# Fitting an antibody to a nucleotidyltransferase domain

The starting design is an antibody Fv that sits against a largely helical face of its target, a nucleotidyltransferase domain-containing protein from Campylobacterota. All structures and binding outcomes here are predicted by computer, and none is measured in a laboratory.

Target: MNKSEILDYLKDIKPTLEQKGVEKLGLFGSFAKDSQNEFSDIDIAFKLKSDFLKTYDVWRYFDLTKDIKELVSSKFHKKSDIFDLDSASDLREIIFKEVIYV

Starting design: VH: QVQLPESGPRLVKPSETLSLTCSVSGESITRRDYVWTWIRQHPGKGLEWIGNILFTGYAYYSPSLKTRLTISIDTSKNQFYLRLNSATAADTAVYYCARIDARPYLEDEYDDDLAVWGQGTTVTVSS VL: DIVMTQSPLSLPVTPGEPASISCRSSQSLVNSNGNSVLDWYLQKPGQSPQLLIYLASNRASGVPDRFSGSGSGTYFTLKISRVEAEDVGVYYCMQTLQGPETFGQGTKVEIK

Structure prediction before any mutation:
């Protein structure tokens, strides 16, 4: 399994996630850099539409992040991690450099 | 052990801003799927949910308060905050902060401490 | 907004006897997983609220087994099989299915 297969799947699910409030969806980490091994997690970045919390509460945020993780993990039978591009994290600059959006 | 002491001025004058801090000790505020929550209780009355915030900064407010209310978070200080502008006597209450673990509601594994509350702080709005 | 209505609002009890409190919601509390997102809290005199029951029927850690929750959808019951003196206080149901999250009015349980 390589980044091309993951990116193709992210393209397939993105329209559904956009209806649920996702603006950007991408791959980062070892799979995006082609440095993965058999134990690598699939690292997914996302950004919500700017008016998400005007429409939805914080509990819908958890529903959406769970949906993304489950879709990816079920498809590839691997653990997936998710990163909110709007979060205040030291990792943002690193992730912005390596993320591949679909 | 996780503790959530509330702090801030106990007396606020009408029209001024009510400001409270919840200091989180015993764990990082950025850890896990937690919902950081403010609740208040007016004298002799029931509990009223005010709003909540995620470590990402996403906050949701009670519609009755949202025009005056800001909830914010500072992950570097391990604190989250309540600001209620234009205070009136109707805002006199005991204010609680709480940490709610979202995982049981998402069918994920979780610790036994699903809900942790602060001890509460009384704020009086009076001239 | 989901309105939570408790009954009774005042419940005088004799120690050793059972007690029952009901909670109705103006809308279904069933989430996408089929769980009813209804919690029960006890606020003992002078204390912060403490979680008793989550997701309608699950006891929180350290809660005695004389407390039980039941119900689904829009009607829920908290039962105390044998009231003890330490059980006095105000009981609240709360929905956390969606914001604004809402409490019932409270049920004051006291020894008669």
């Amino acid at each position: 399994m390589n980044k091309s297969e993951i990116l193709d799947y992210l393209k397939d699910i993105k329209p559904t996630l956009e209806q649920k409030g996702v603006e950007k969806l991408g791959l980062f980490g070892s799979f995006a850099k082609d440095s993965q091994n058999e134990f690598s997690d699939i690292d997914i970045a996302f950004k919500l539409k700017s008016d998400f919390l005007k429409t939805y509460d914080v509990w819908r945020y958890f529903d959406l992040t769970k949906d993304i993780k489950e879709l990816v993990s079920s498809k590839f039978h691997k653990k997936s991690d998710i990163f909110d591009l709007d979060s205040a994290s030291d990792l943002r600059e690193i992730i912005f450099k390596e993320v591949i959006y679909v | 052990q996780v503790q959530l002491p509330e702090s801030g001025p106990r007396l606020v004058k009408p029209s001024e801003t009510l400001s409270l801090t919840c200091s989180v000790s015993g764990e990082s505020i950025t850890r896990r799927d937690y919902v950081w929550t403010w609740i208040r209780q007016h004298p002799g009355k029931g509990l009223e949910w005010i709003g909540n915030i995620l470590f990402t900064g996403y906050a949701y407010y009670s519609p009755s308060l949202k025009t005056r209310l800001t909830i914010s978070i500072d992950t570097s200080k391990n604190q989250f905050y309540l600001r209620l502008n234009s205070a009136t006597a109707a805002d006199t209450a005991v204010y609680y902060c709480a940490r709610i673990d979202a995982r049981p509601y998402l069918e994920d594994e979780y610790d036994d401490d699903l809900a942790v509350w602060g001890q509460g702080t009384t704020v009086t709005v009076s001239s | 907004d989901i309105v939570m209505t408790q009954s009774p609002l005042s419940l005088p009890v004799t120690p050793g006897e059972p007690a029952s409190i009901s909670c109705r919601s103006s809308q279904s509390l069933v989430n996408s997983n089929g769980n009813s997102v209804l919690d029960w809290y006890l606020q003992k005199p002078g204390q912060s609220p403490q979680l008793l029951i989550y997701l309608a029927s699950n006891r929180a850690s350290g809660v005695p087994d004389r407390f039980s929750g039941s119900g689904s959808g829009t009607y829920f019951t908290l039962k105390i099989s044998r009231v003890e003196a330490e059980d006095v206080g105000v009981y609240y149901c709360m929905q956390t299915l969606q914001g604004p999250e809402t409490f019932g009015q409270g049920t004051k349980v006291e020894i008669k």

Numbering is sequential along each chain, and antibody residues are marked VH or VL. VH Val35, Leu54, Ala102 and Tyr105 gather around a nonpolar patch formed by target Val58, Trp59, Tyr61 and Phe62. Beside them, VH Tyr58 and Tyr60 cover the surface around target Leu53 and Tyr56, while the third VL loop hydrogen-bonds to target Asp57, Trp59 and Arg60. Each round edits the best design so far, called the baseline.

## The aromatic patch and its charged border

What happens when VH Ala102Phe is paired with VL Gln98Asn? The design ranks far worse than the start. VH Ala102 rests against target Trp59 and Phe62, whereas VL Gln98 only grazes target Asp57 and Arg60. A phenyl ring may not fit where a methyl group sits, but the variant cannot be placed reliably, so crowding is only a guess.

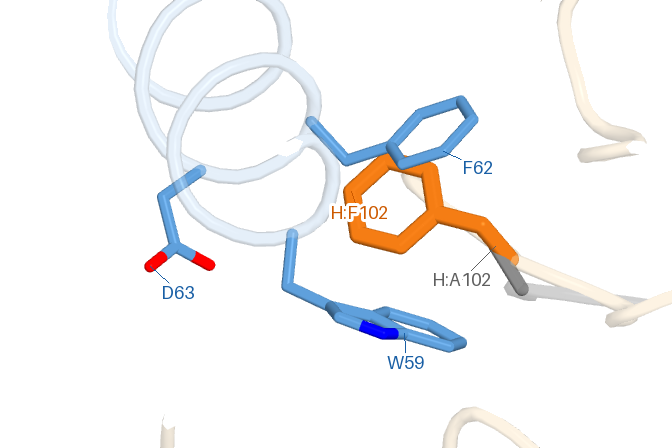
VH Ala102Phe, overlaid on the earlier pose, with the old side chain gray, the new one orange and target Trp59, Phe62 and Asp63 blue. These views use one predicted model apiece and draw its polar contacts as dashes; a bond that most other predictions lack is treated as absent in the text.

How do VH Asp108Glu and VL Ser32Arg fare? They score above the start and form the new baseline. Neither original residue touches the target consistently. The arginine forms salt bridges with target Asp63 and Asp67 and hydrogen-bonds to the Asp63 backbone. The glutamate brushes target Lys66, against which VH Leu106 stops packing. A long, positive side chain reaching an acidic patch is the likelier explanation, though the edits are not tested separately.

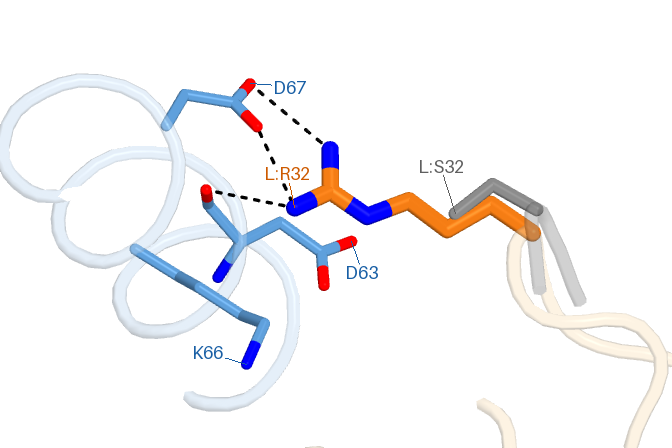
VL Ser32Arg beside target Asp63, Lys66 and Asp67.

What about VH Tyr58His, VH Ala102Tyr and VL Gly99Lys together? This round scores far below the baseline. Beforehand, VH Tyr58 lies against target Leu48, Leu53 and Tyr61 and hydrogen-bonds to Asp86, while the VL Gly99 backbone bonds to target Asp57. No dependable arrangement emerges afterward. A ring at VH 102 is again a suspect, but so are the other edits.

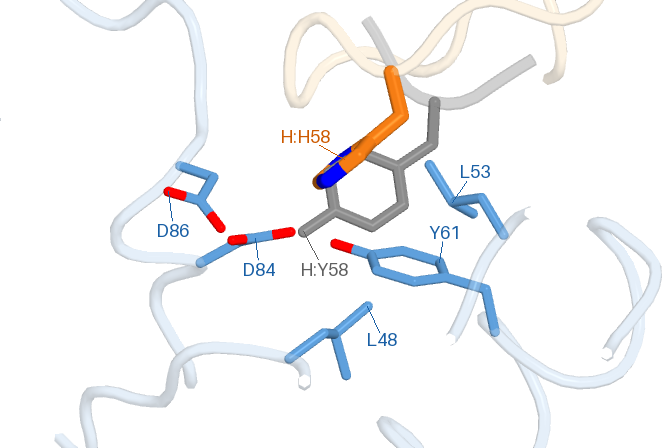
VH Tyr58His among target Leu48, Leu53, Tyr61 and Asp86.

Where do VH Tyr105Ala, VH Leu106Val and VL Leu97Arg leave the design? It ranks far worse. Alanine gives up the tyrosine's packing against target Trp59. Valine still meets target Phe62 but loses the backbone hydrogen bond to Lys66. The arginine merely skims target Trp59, and the backbone bond to Arg60 disappears. Several losses probably add up.

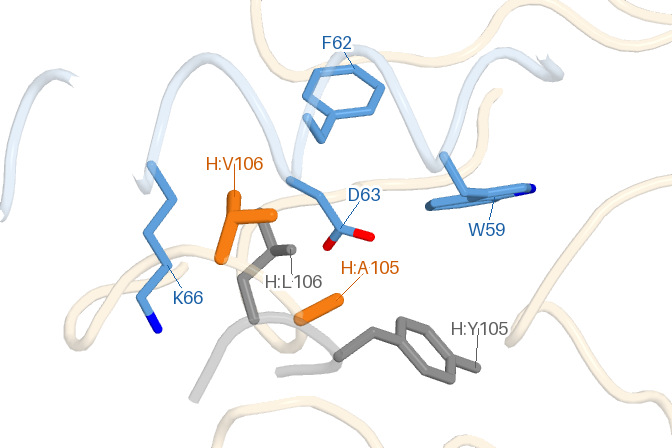
VH Leu106Val and Tyr105Ala with target Trp59, Phe62 and Lys66.

## Around target Leu53, Asp57 and Phe62

What follows from VH Asn52Tyr, VH Tyr58Lys and VL Gly99Asp? The result scores far below the baseline. VH 52 touches target Val58 either way. The lysine gains a salt bridge to target Asp84 but surrenders the ring's packing and hydrogen bond. At VL 99, the backbone bond to target Asp57 gives way to a close meeting of negative charges. Lost packing and repulsion plausibly outweigh the new bridge.

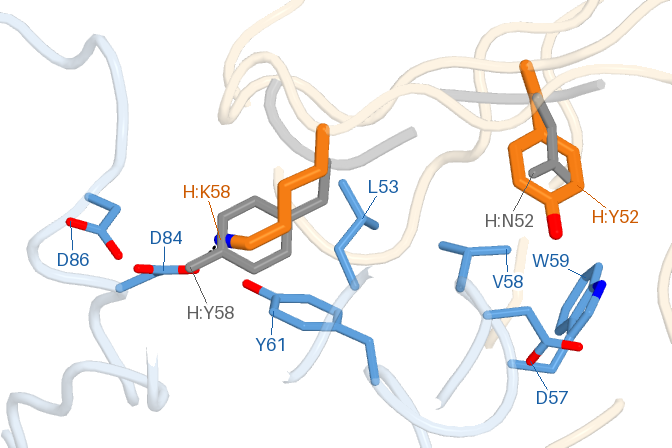
VH Tyr58Lys and Asn52Tyr near target Leu53, Val58, Tyr61 and Asp84.

And if the edits are VH Tyr58Phe and VL Gly99Gln? This pair also ranks far worse. Phenylalanine preserves the ring's packing but has no hydroxyl to offer target Asp86. Glutamine leans on target Asp57 without the glycine's backbone bond, and VL Arg32 loses its bond to the target Asp63 backbone. The missing hydrogen bonds may explain the drop, although neither edit can be singled out.

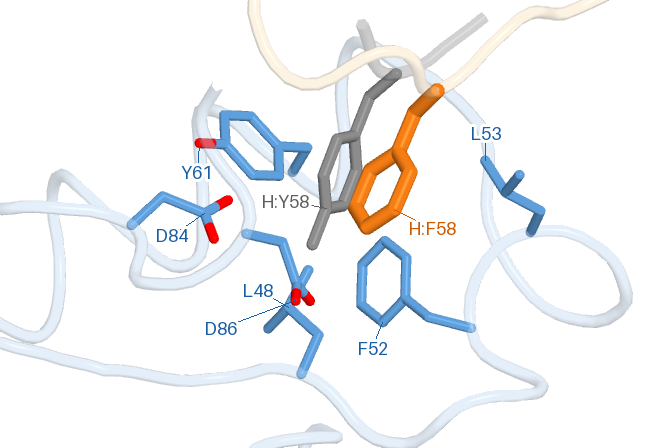
VH Tyr58Phe with target Leu48, Leu53, Tyr61 and Asp86.

Do VH Asp33Tyr and VL Thr96Ala move the ranking? It stays about level, and the baseline is retained. Tyrosine settles against target Phe62, which the aspartate hardly reaches, while VL 96 remains at the fringe of target Trp59. VH Val35 loses contact with that tryptophan, perhaps cancelling the gain.

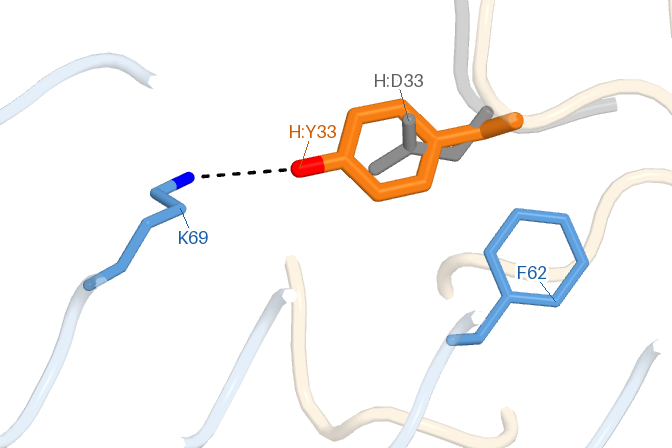
VH Asp33Tyr next to target Phe62 and Lys69.

How does VH Tyr60Lys do alongside VH Tyr105Phe? Together they score below the baseline. Lysine keeps contact with target Asp57 and bonds to the Leu53 backbone, but abandons Tyr56. Phenylalanine still covers target Trp59, although VH Ala102 no longer does. The lost packing on aromatic residues seems to count for more than the gains, which include a salt bridge from VH Glu108 to target Lys69.

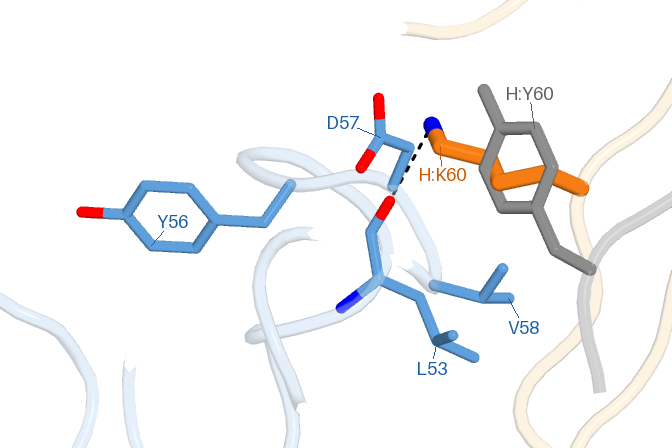
VH Tyr60Lys alongside target Leu53, Tyr56 and Asp57.

What would you expect from VH Val35Ile, VH Leu54Ile and VL Gly99Asn? They rank about the same as the baseline and are not carried forward. VH Ile35 keeps valine's contacts with target Val58, Trp59 and Phe62, while VH Ile54 holds target Tyr61 and Phe62 but lets go of Val58. Asparagine preserves the backbone bond to target Asp57, so glycine is not the only residue able to make it.

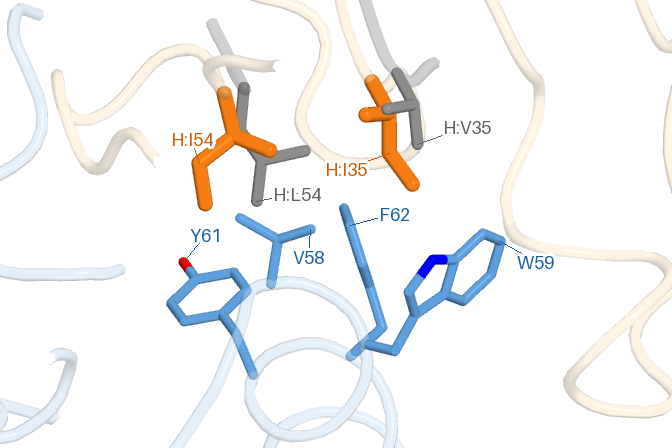
VH Val35Ile and Leu54Ile against target Val58, Trp59, Tyr61 and Phe62.

## The flanks at target Lys66 and Tyr56

What comes of VH Ala59Leu, VH Leu106Trp and VL Arg32Gly? The variant scores far below the baseline. VH 59 remains a marginal contact. Tryptophan lies against target Asp63 and Lys66, losing the leucine's Phe62 contact and its backbone bond to Lys66. Glycine erases the arginine's links to target Asp63 and Asp67. This fits a useful role for VL Arg32 without isolating it.

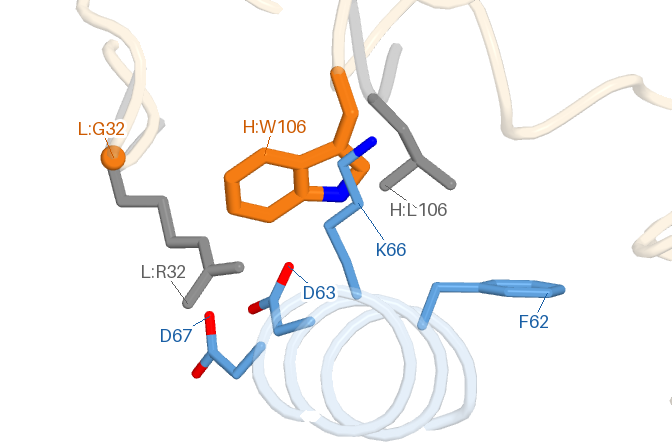
VH Leu106Trp and VL Arg32Gly with target Phe62, Asp63, Lys66 and Asp67.

How does the interface respond to VH Ala59Gln and VH Tyr60Arg? The design ranks far worse. In the baseline, the alanine just reaches target Leu53, and the tyrosine rests on Tyr56 and Asp57. Removing that ring may be costly, but the modelled complex is too uncertain to show what the new side chains do.

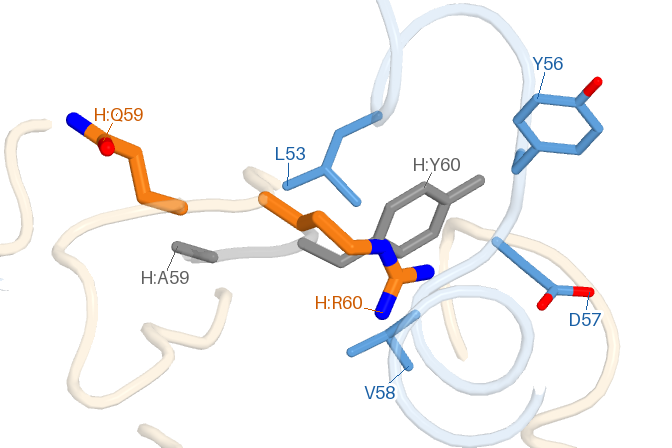
VH Tyr60Arg and Ala59Gln near target Leu53, Tyr56 and Asp57.

Where do VH Phe55His and VL Asn33Tyr land? They rank better, and both join the baseline. Neither old residue has a lasting contact with the target, nor does the new histidine. The tyrosine, however, lies against target Lys66. An aromatic ring suits the hydrocarbon stretch of a lysine, which may account for the gain, though the histidine could contribute indirectly.

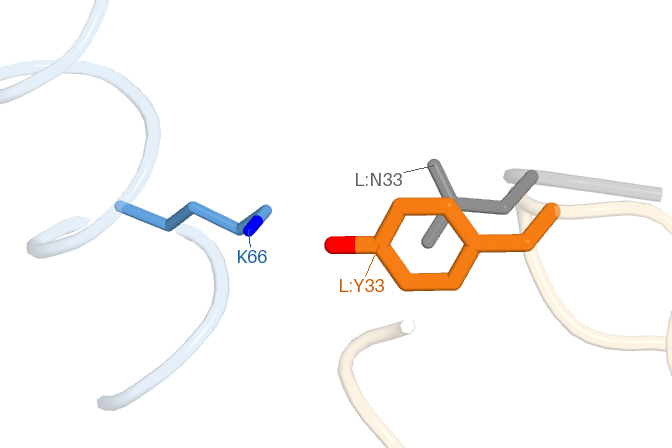
VL Asn33Tyr beside target Lys66.

What if VH Tyr60Ile now comes with VL Tyr33His? That combination scores below the new baseline. Isoleucine keeps target Asp57 but trades Tyr56 for Leu53, and histidine makes only glancing contact with target Lys66. Both edits replace a broad ring with something smaller, so reduced coverage on either flank could be responsible.

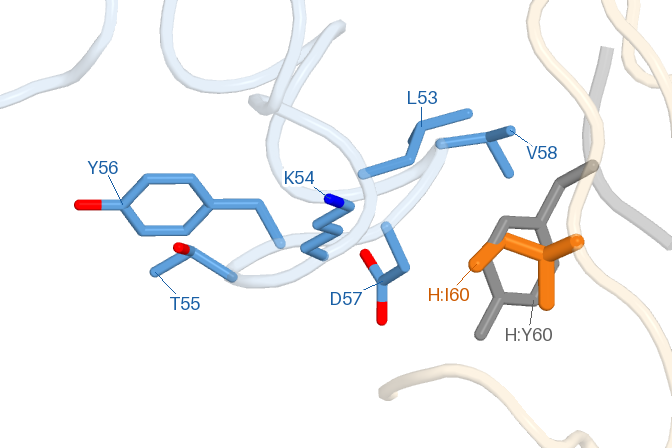
VH Tyr60Ile with target Leu53, Tyr56 and Asp57.

## From target Trp59 to Asp86

What is the effect of VH Val35Tyr with VH Asn52Leu? The pair ranks far worse. Leucine keeps the asparagine's contact with target Val58, while VH 35 loses Val58 and retains Trp59 and Phe62. Farther away, the hydrogen bonds from VL Leu97 to target Arg60 and from VL Glu101 to target Trp59 vanish, as does the baseline's salt bridge between VH Glu108 and target Lys66. Such scattered losses suggest that bulk at the centre shifts the whole fit.

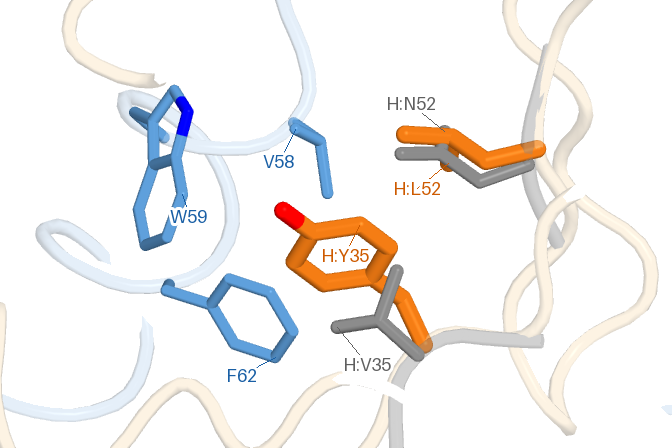
VH Val35Tyr and Asn52Leu facing target Val58, Trp59 and Phe62.

How do VH Asp33Tyr, VH Val35Ile and VL Thr96Val compare with the baseline? They score above it, and all are kept. The VH positions retain their partners, target Phe62 for the tyrosine and Val58, Trp59 and Phe62 for the isoleucine. VL Val96 packs against target Trp59 as threonine does and adds a backbone hydrogen bond to it. Elsewhere, VH Arg32 gains target Ile82, VH His55 gains target Ser87, and VH Thr56 shifts from that serine to target Asp86. Both VH edits appear in earlier level rounds, so the gain may come from the valine or from the combination on this baseline.

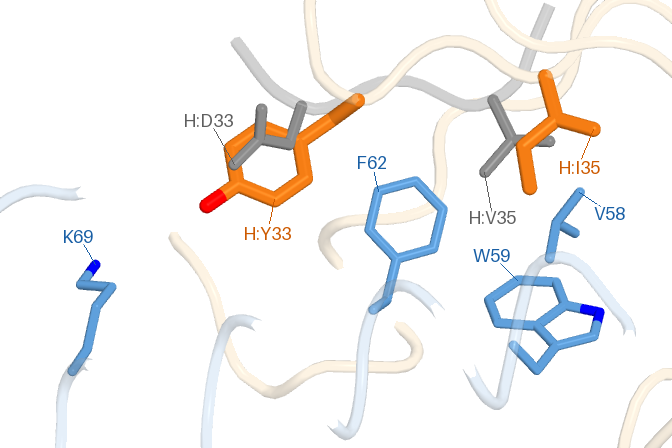
VH Val35Ile and Asp33Tyr with target Val58, Trp59, Phe62 and Lys69.

What do VH Arg32Asn, VH Tyr58Trp and VH Tyr60Phe bring? The design ranks worse, so the baseline stands. Asparagine removes a close approach of positive charges at target Lys69, but also the arginine's salt bridge to Asp81 and its packing with Ile82. Tryptophan exchanges target Tyr61 for Leu48, and phenylalanine adds Leu53 and Val58 to the old ring's contacts. The losses at VH 32 or 58 may outweigh that extra packing.

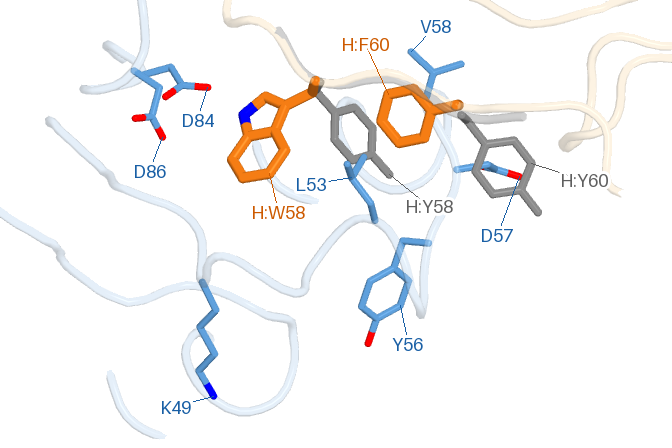
VH Tyr58Trp and Tyr60Phe among target Leu53, Tyr56, Asp57 and Asp86.

## The whole interface

The best design comes from the fifteenth round and ranks far better than the start. It carries VH Asp33Tyr, Val35Ile, Phe55His and Asp108Glu, with VL Ser32Arg, Asn33Tyr and Thr96Val.

Final design: VH: QVQLPESGPRLVKPSETLSLTCSVSGESITRRYYIWTWIRQHPGKGLEWIGNILHTGYAYYSPSLKTRLTISIDTSKNQFYLRLNSATAADTAVYYCARIDARPYLEEEYDDDLAVWGQGTTVTVSS VL: DIVMTQSPLSLPVTPGEPASISCRSSQSLVNRYGNSVLDWYLQKPGQSPQLLIYLASNRASGVPDRFSGSGSGTYFTLKISRVEAEDVGVYYCMQVLQGPETFGQGTKVEIK

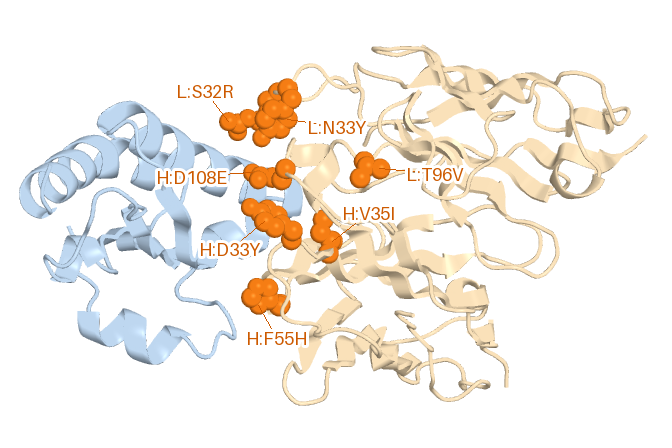
The final complex, with the target pale blue, the antibody pale orange and side chains that differ from the start as orange spheres.

So what does this target want? At the centre, the predictions favor compact nonpolar side chains at VH 35, 54 and 102 and VL 96, fitted around target Val58, Trp59, Tyr61 and Phe62. They favor rings around that centre: VH Tyr58 on target Leu53 and Tyr61, VH Tyr60 on target Tyr56, VH Tyr105 on target Trp59 and VL Tyr33 on target Lys66.

At the rim, they favor long side chains of complementary charge, with VL Arg32 meeting target Asp63, Asp67 and Glu70, VH Arg32 meeting target Asp81, and VH Glu108 meeting target Lys66. The best design also has backbone hydrogen bonds from VL 96, 97 and 99 and VH 106.

Because the edits come in groups, the cautions are inferences. The predictions argue against large rings at VH 35 or 102, charged replacements for VH Tyr58 or Tyr60, an acid facing target Asp57, and edits that break those backbone bonds.